# Substitutions at a nanobody interface with a DUF6876 domain-containing protein

The surface covered by this nanobody spans several β-strands of a DUF6876 domain-containing protein, their neighbouring loops and the end of the chain shown. All structures and binding effects described here are computational predictions, with no experimental measurement behind them.

Target sequence: MDNMLETAQFTGSQTFTRIGFNKSIMSEGVLYVAEKMKAFWLVQDVDLYVRELAKEGKNVNFIVCHVTPDGEGATMTFEDGNDEVLKTVNVSYTDFDFSRIKGEKLTVWVQPNEFGAYTIFLPSEY

Starting nanobody: QVQLQESGGGLVQPGGSLRLSCSASGSDFKIVLMGWYRQALGKQRELVANINRIGFIYYIDSVKGRFTISRDNAKNMVYLQMNSLKPEDTAVYFCNAVAPKRDDLDKPKFYWGQGTQVTVSS

Folding the sequences together gives this model.
């Protein structure tokens, strides 16, 4: 049985889903990952930390977030589009099963939206 | 390698209009995002507007309602219609394109044109 998430099939998004009660939204591909991995917390954290970077005066016009396993938890790195690491966040524990993700790394791209918040995509959906 | 060529800059009076165009060539990968940045004398380059391959658009607040970005995916063209121009819009405008890196498709690479001068003065 192939247990891998089929993220490559998401080559665009026609619909978007709100992240909690704020105006940040996620694409169809991000929603698929969040549902399959019970990982809405991860999507919420991405939104939270990008908002923190913006409050710190960092350039958030385009953010690359990589999530990788780290012991019993995970490391989230937030980079600008020029490979500069702007923030690193350690997640102490997660049951996110990275073996289901190609390369054991989840990557999302984040851009501001017209509602003063953010849109989170898989790279393949751009 | 993505190569960008802008056109459409110039000198206009306040309240006037200009239309910028940018063509992209040379990409082995789909250009996933196109847009416009500007750099006023003595300032850092700032984003103005961008539009991704599926039509998702972003504008900075100072240009909303005055500028309109559009894109032709088949021709890899991006356009910026600039109406109601103000002296504050005076800057060199750079076309920008984003494509995945060849050696890591999860990482973006930003490409830039040479810039076109827009001057708004009375």

Numbering is sequential along each chain and follows no antibody scheme. Residues belong to the binder unless assigned to the target. Each variant is built on, and compared with, the baseline: the best design so far.

## L33N

L33, in CDR1, packs against target F62. After L33N, the binder is predicted to show a large loss in affinity. No reliable pose emerges, plausibly because a small polar amide replaces leucine poorly against an aromatic ring.

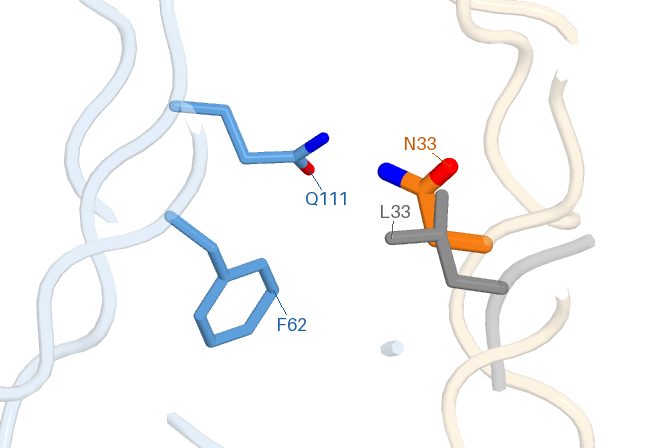
L33N with target F62 and Q111; in close-ups, the old side chain is gray, the new one orange and target residues blue. The close-ups each come from a single predicted structure, whose polar contacts are dashed; the discussion ignores those that don't recur across predictions.

## D106M

D106, in CDR3, hydrogen-bonds to and rests against target T107, while its backbone bonds to target W109. Once D106M is made, the modelled interaction is severely undermined. The binder cannot be placed with confidence; methionine probably fails to replace the carboxylate's hydrogen bond.

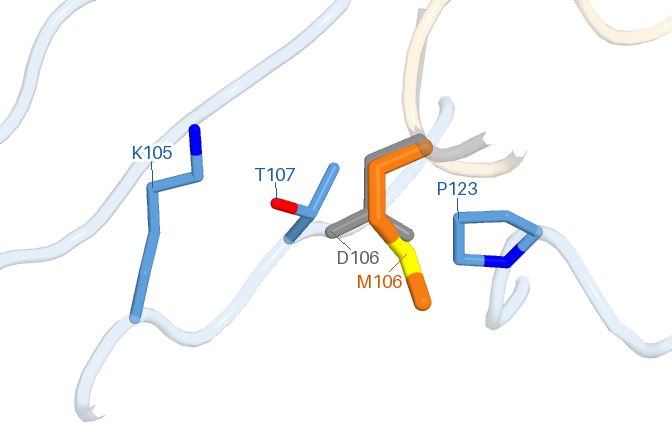
D106M with target K105, T107 and P123.

## N52V

N52, in CDR2, lies against target Y126. With N52V, binding is expected to decrease. Valine keeps that contact, but F56 loses its packing on target F121, suggesting that the branched side chain disturbs the loop.

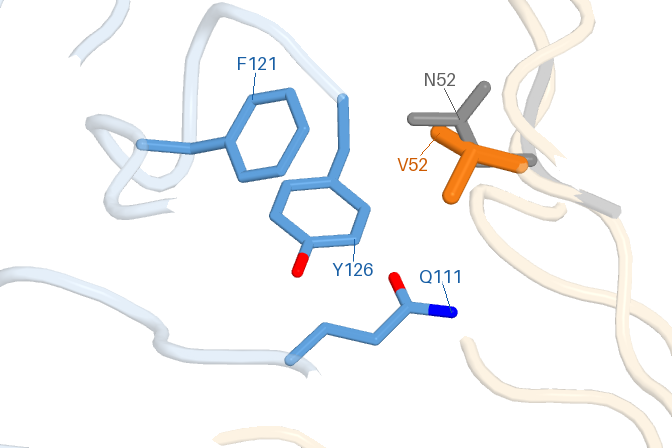
N52V with target Q111, F121 and Y126.

## D106P

D106P places proline at the position that bonds to target T107 and W109. The binder is predicted to lose much of its affinity, and its pose is uncertain. Proline removes the carboxylate and constrains the backbone, either of which could disrupt this attachment.

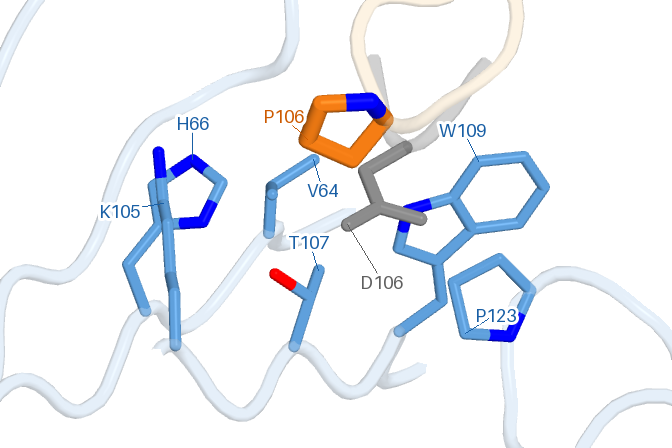
D106P with target V64, H66, K105, T107, W109 and P123.

## I54L and I57V

In CDR2, I54 grazes target G12, S13, F121 and E125, while I57 has no stable contact. Once I54L and I57V are made, the modelled interaction is weakened. L54 packs against target G12 and S13, and V57 brushes target E114, but N52 loses contact with target Y126. That loss may outweigh the gains, though neither substitution can be blamed individually.

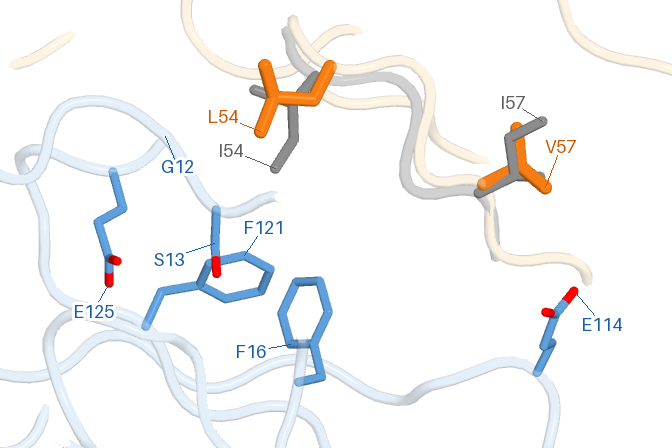
I54L and I57V with target G12, S13, F16, E114, F121 and E125.

## N50K

N50, in CDR2, makes only marginal contact with target Q111. With N50K, binding is expected to fall sharply. No dependable pose is found, perhaps because there is little room for a long, charged side chain.

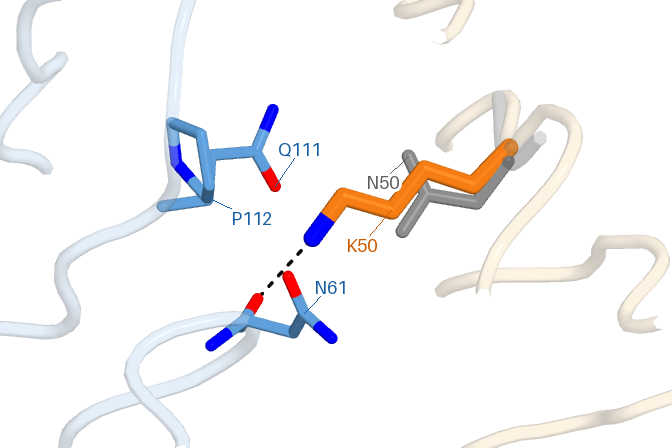
N50K with target N61, Q111 and P112.

## L33R

L33R replaces the leucine resting on target F62 with arginine. The binder is predicted to show a loss in affinity. R33 instead packs on target Y126 and hydrogen-bonds to its backbone. N50 gains a bond to target Q111, and N52 and V98 gain contacts with target Y126. However, V32 leaves target W109, and R53 loses its bond and packing with target Y126. The new contacts apparently do not repay those displaced.

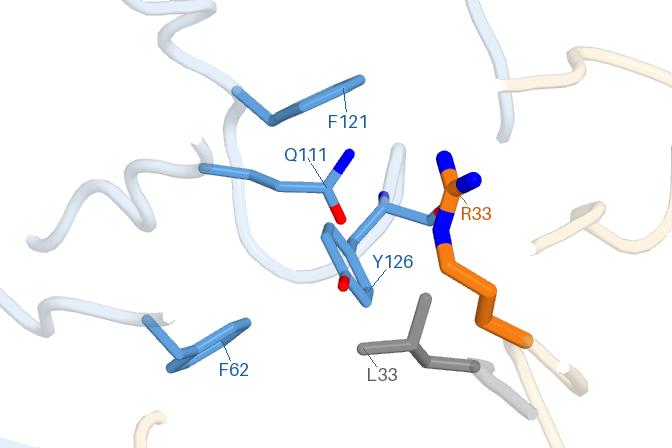
L33R with target F62, Q111, F121 and Y126.

## D106Q and P108S

D106 engages target T107 and W109, while nearby P108 sits against target F62, V64 and W109. Once D106Q and P108S are made, the computed interaction is greatly weakened and the pose unresolved. Losing both the carboxylate and proline's nonpolar ring may loosen CDR3, but their effects cannot be separated.

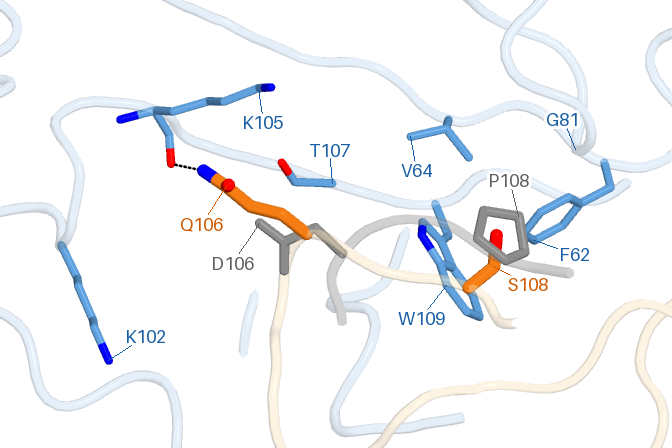
D106Q and P108S with target F62, V64, G81, K102, K105, T107 and W109.

## D106L

D106L exchanges the aspartate bonded to target T107 for a similarly shaped nonpolar residue. Binding is expected to decrease. Leucine preserves the packing on target T107 and the backbone bond to target W109, but the hydrogen bond to target T107 disappears, as does the salt bridge from K107 to target E79. Shape alone seems insufficient here.

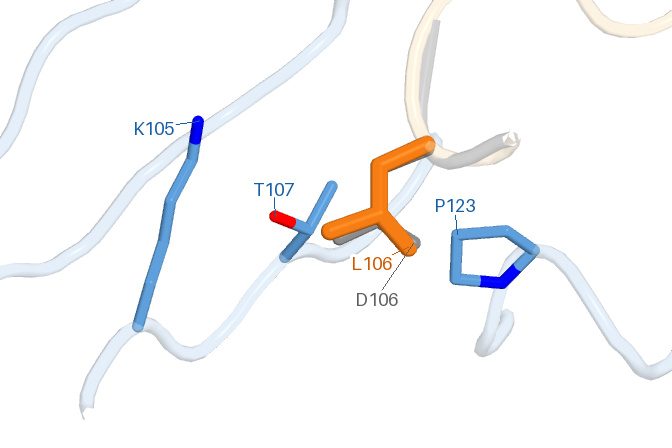
D106L with target K105, T107 and P123.

## R53T and L105M

R53, in CDR2, hydrogen-bonds to the backbones of target T11 and Y126 and packs against the latter. L105, in CDR3, skims target W109 and P123. After R53T and L105M, the binder is predicted to gain affinity, and this variant becomes the baseline.

T53 gives up target T11 but keeps both interactions with target Y126 and adds a backbone-to-backbone bond to it. N50 also gains a hydrogen bond to target Q111, while M105 only brushes target W109. The shorter threonine may let CDR2 settle closer, although neither substitution is tested alone.

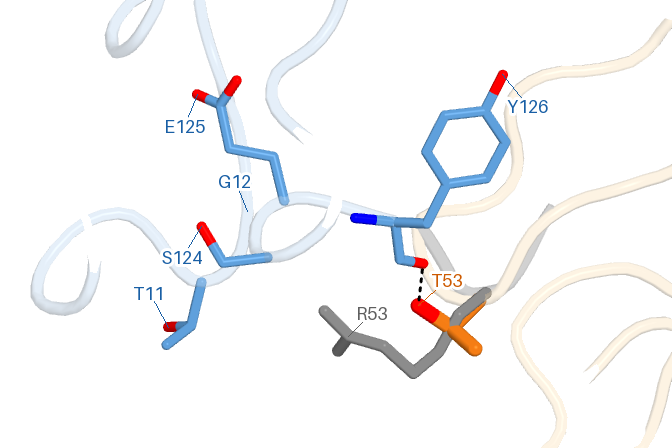
R53T with target T11, G12, S124, E125 and Y126.

## D106L with T53 and M105

In the new baseline, D106 still bonds to target T107 and W109. Once D106L is made here, the modelled interaction is again weakened. Leucine retains the packing and backbone bond, with no losses elsewhere, which points to the missing hydrogen bond to target T107 as the likely cost.

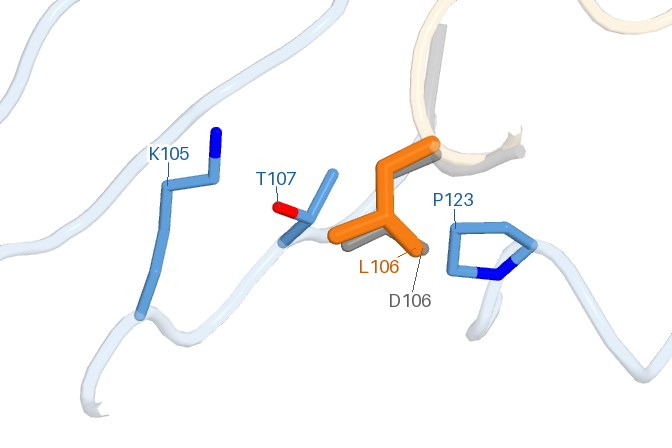
D106L with target K105, T107 and P123.

## Y58R

Y58, in CDR2, packs against target P112 and N113. With Y58R, binding is expected to decrease greatly. Arginine keeps target P112 and hydrogen-bonds to target N61, and L33 gains contact with target Y126. Yet L47 leaves target N61, I54 leaves target S13, and T53 loses its backbone-to-backbone bond. The flat ring may therefore help position the whole loop.

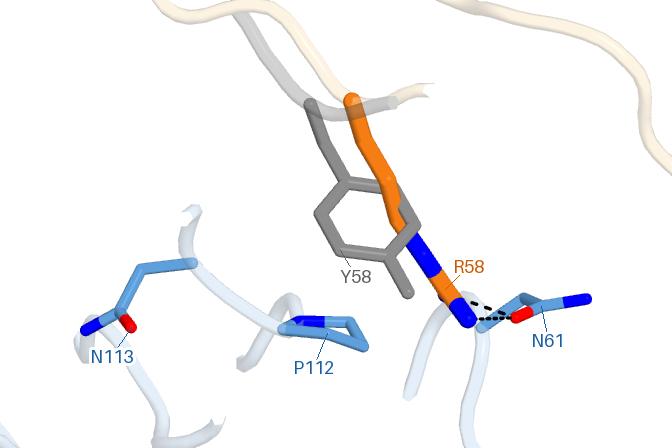
Y58R with target N61, P112 and N113.

## N50F

N50 now hydrogen-bonds to target Q111. After N50F, the binder is predicted to show a large loss in affinity. Phenylalanine packs against target Q111 and P112 without that bond, and T53 loses its packing and backbone-to-backbone bond with target Y126. As with lysine, extra bulk probably displaces CDR2.

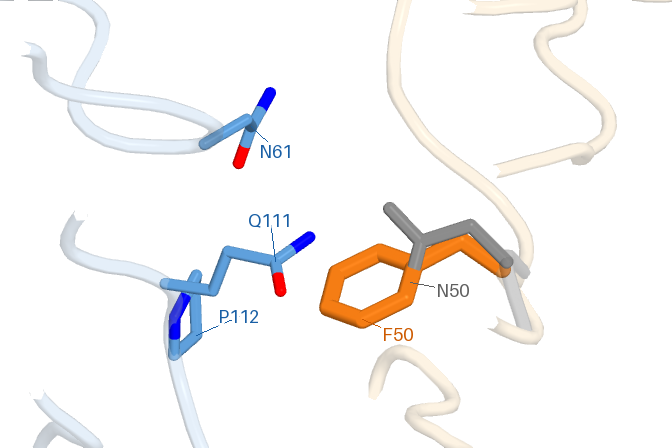
N50F with target N61, Q111 and P112.

## K30W and D106I

K30, in CDR1, lightly touches target T11 and Y126, while D106 holds target T107 and W109. Once K30W and D106I are made, the modelled interaction is severely undermined, with no trustworthy pose. Earlier variants suggest that losing the aspartate could suffice, leaving the tryptophan's effect unknown.

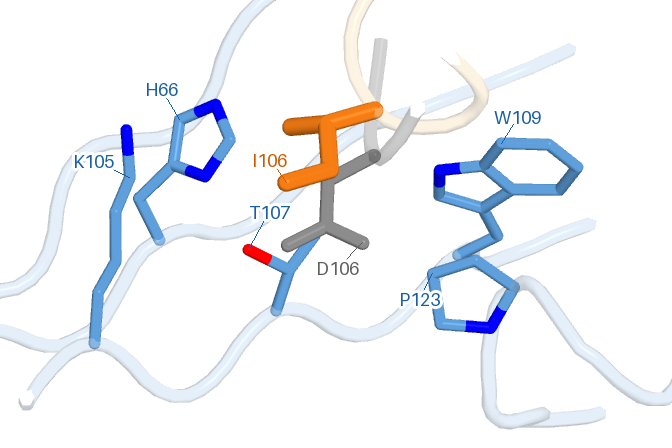
D106I with target H66, K105, T107, W109 and P123.

## I54H

In the current baseline, I54 packs against target G12 and S13. With I54H, binding is expected to increase, and the substitution is carried forward. Histidine packs against target G12 and Y126 and hydrogen-bonds to the backbone of target T11, a partner R53 once engaged. Its polar ring seems to suit this exposed backbone, to which neither isoleucine nor leucine can offer a side-chain bond.

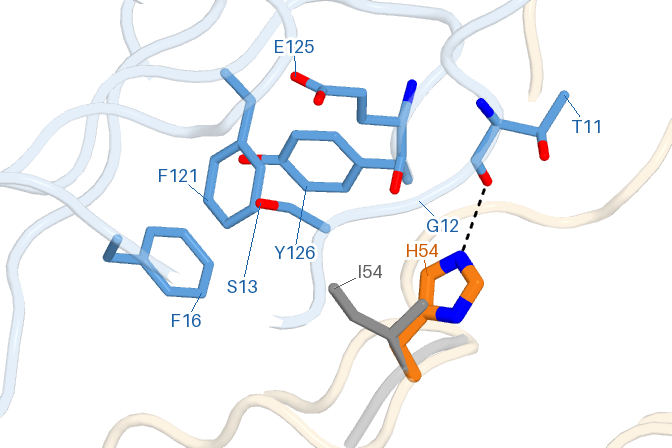
I54H with target T11, G12, S13, F16, F121, E125 and Y126.

## L33K and T53H

L33 rests on target F62, and T53 bonds to and packs against target Y126. After L33K and T53H, the binder is predicted to suffer a large loss in affinity. No convincing pose is obtained. Charge beside target F62 or crowding near target Y126 could be responsible.

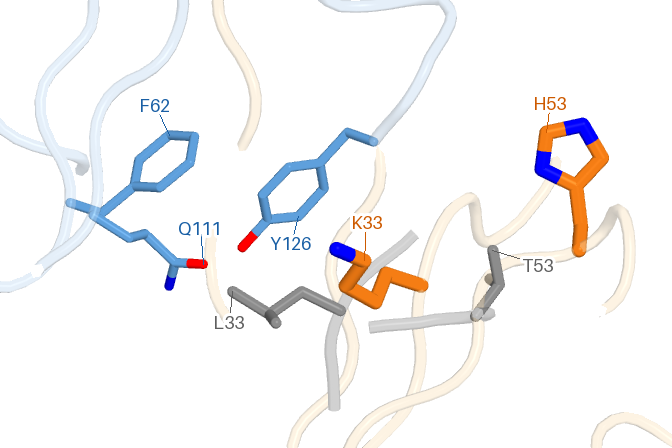
L33K and T53H with target F62, Q111 and Y126.

## F56Y

F56, in CDR2, now packs against target F16. Once F56Y is made, the modelled interaction is strengthened, and this variant becomes the baseline. Tyrosine keeps that contact, packs against target S13 and hydrogen-bonds to its backbone. Framework K64 also regains a bond to the backbone of target E114. The hydroxyl probably adds a polar anchor without sacrificing aromatic packing.

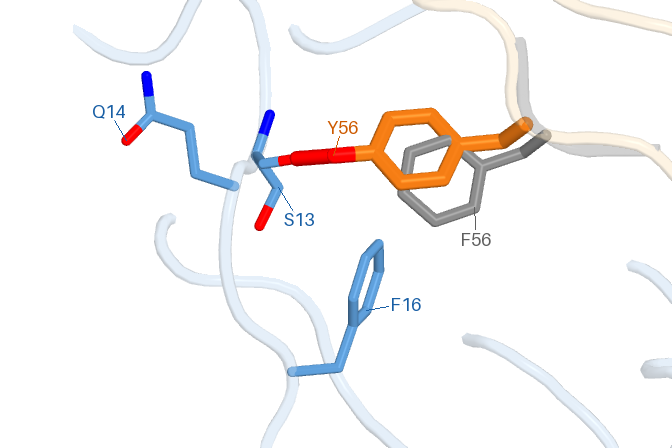
F56Y with target S13, Q14 and F16.

## L33S and N50D

L33 now contacts both target F62 and Y126, and N50 bonds to target Q111. With L33S and N50D, binding is expected to drop steeply, and the pose is indeterminate. Serine removes nonpolar surface while aspartate introduces charge at the interface; either might account for the result.

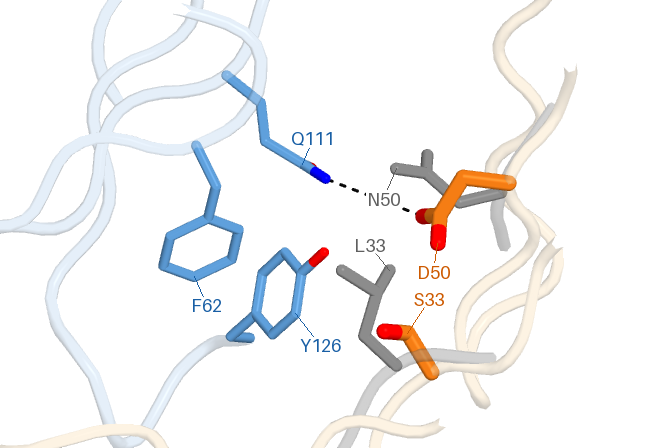
L33S and N50D with target F62, Q111 and Y126.

## The resulting design

The best design carries R53T, I54H, F56Y and L105M. It is predicted to bind far better than the starting nanobody, and its interface is modelled with confidence.

Final sequence: QVQLQESGGGLVQPGGSLRLSCSASGSDFKIVLMGWYRQALGKQRELVANINTHGYIYYIDSVKGRFTISRDNAKNMVYLQMNSLKPEDTAVYFCNAVAPKRDDMDKPKFYWGQGTQVTVSS

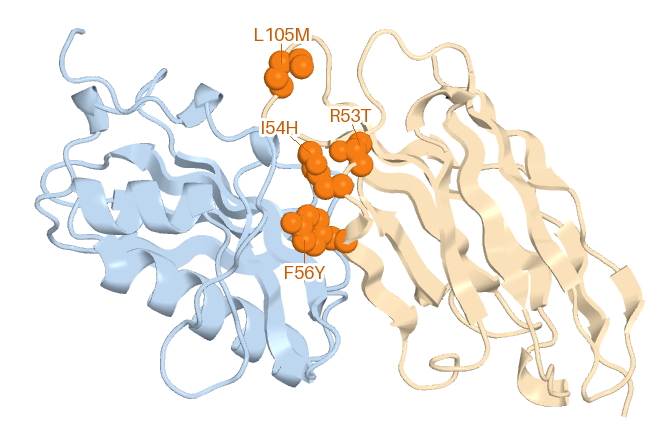
The final complex, with the target pale blue, the binder pale orange and side chains that differ from the start as orange spheres.

## What the target asks of a binder

The predictions favor nonpolar packing on the target's aromatic residues, supported by well-placed hydrogen bonds. V32, L33, P108 and F110 together cover target F62, V64, W109 and Y126, although only L33 is varied alone. In CDR3, aspartate is preferred at 106 for its bond to target T107. The final model also has salt bridges, untested by substitution, from K101 to target D83, D104 to target K105, and K107 to target E79 and D83.

In CDR2, the predictions favor side chains that both pack and bond to target backbone: histidine at 54 for target T11, tyrosine at 56 for target S13 and, tested only alongside M105, threonine at 53 for target Y126. They also favor keeping the compact asparagines at 50 and 52 and the aromatic ring at 58.

They argue against polar or charged residues at 33, bulk at 50, valine at 52, arginine at 58 and any of the tested replacements for D106. New contacts that displace established ones tend to lower predicted affinity.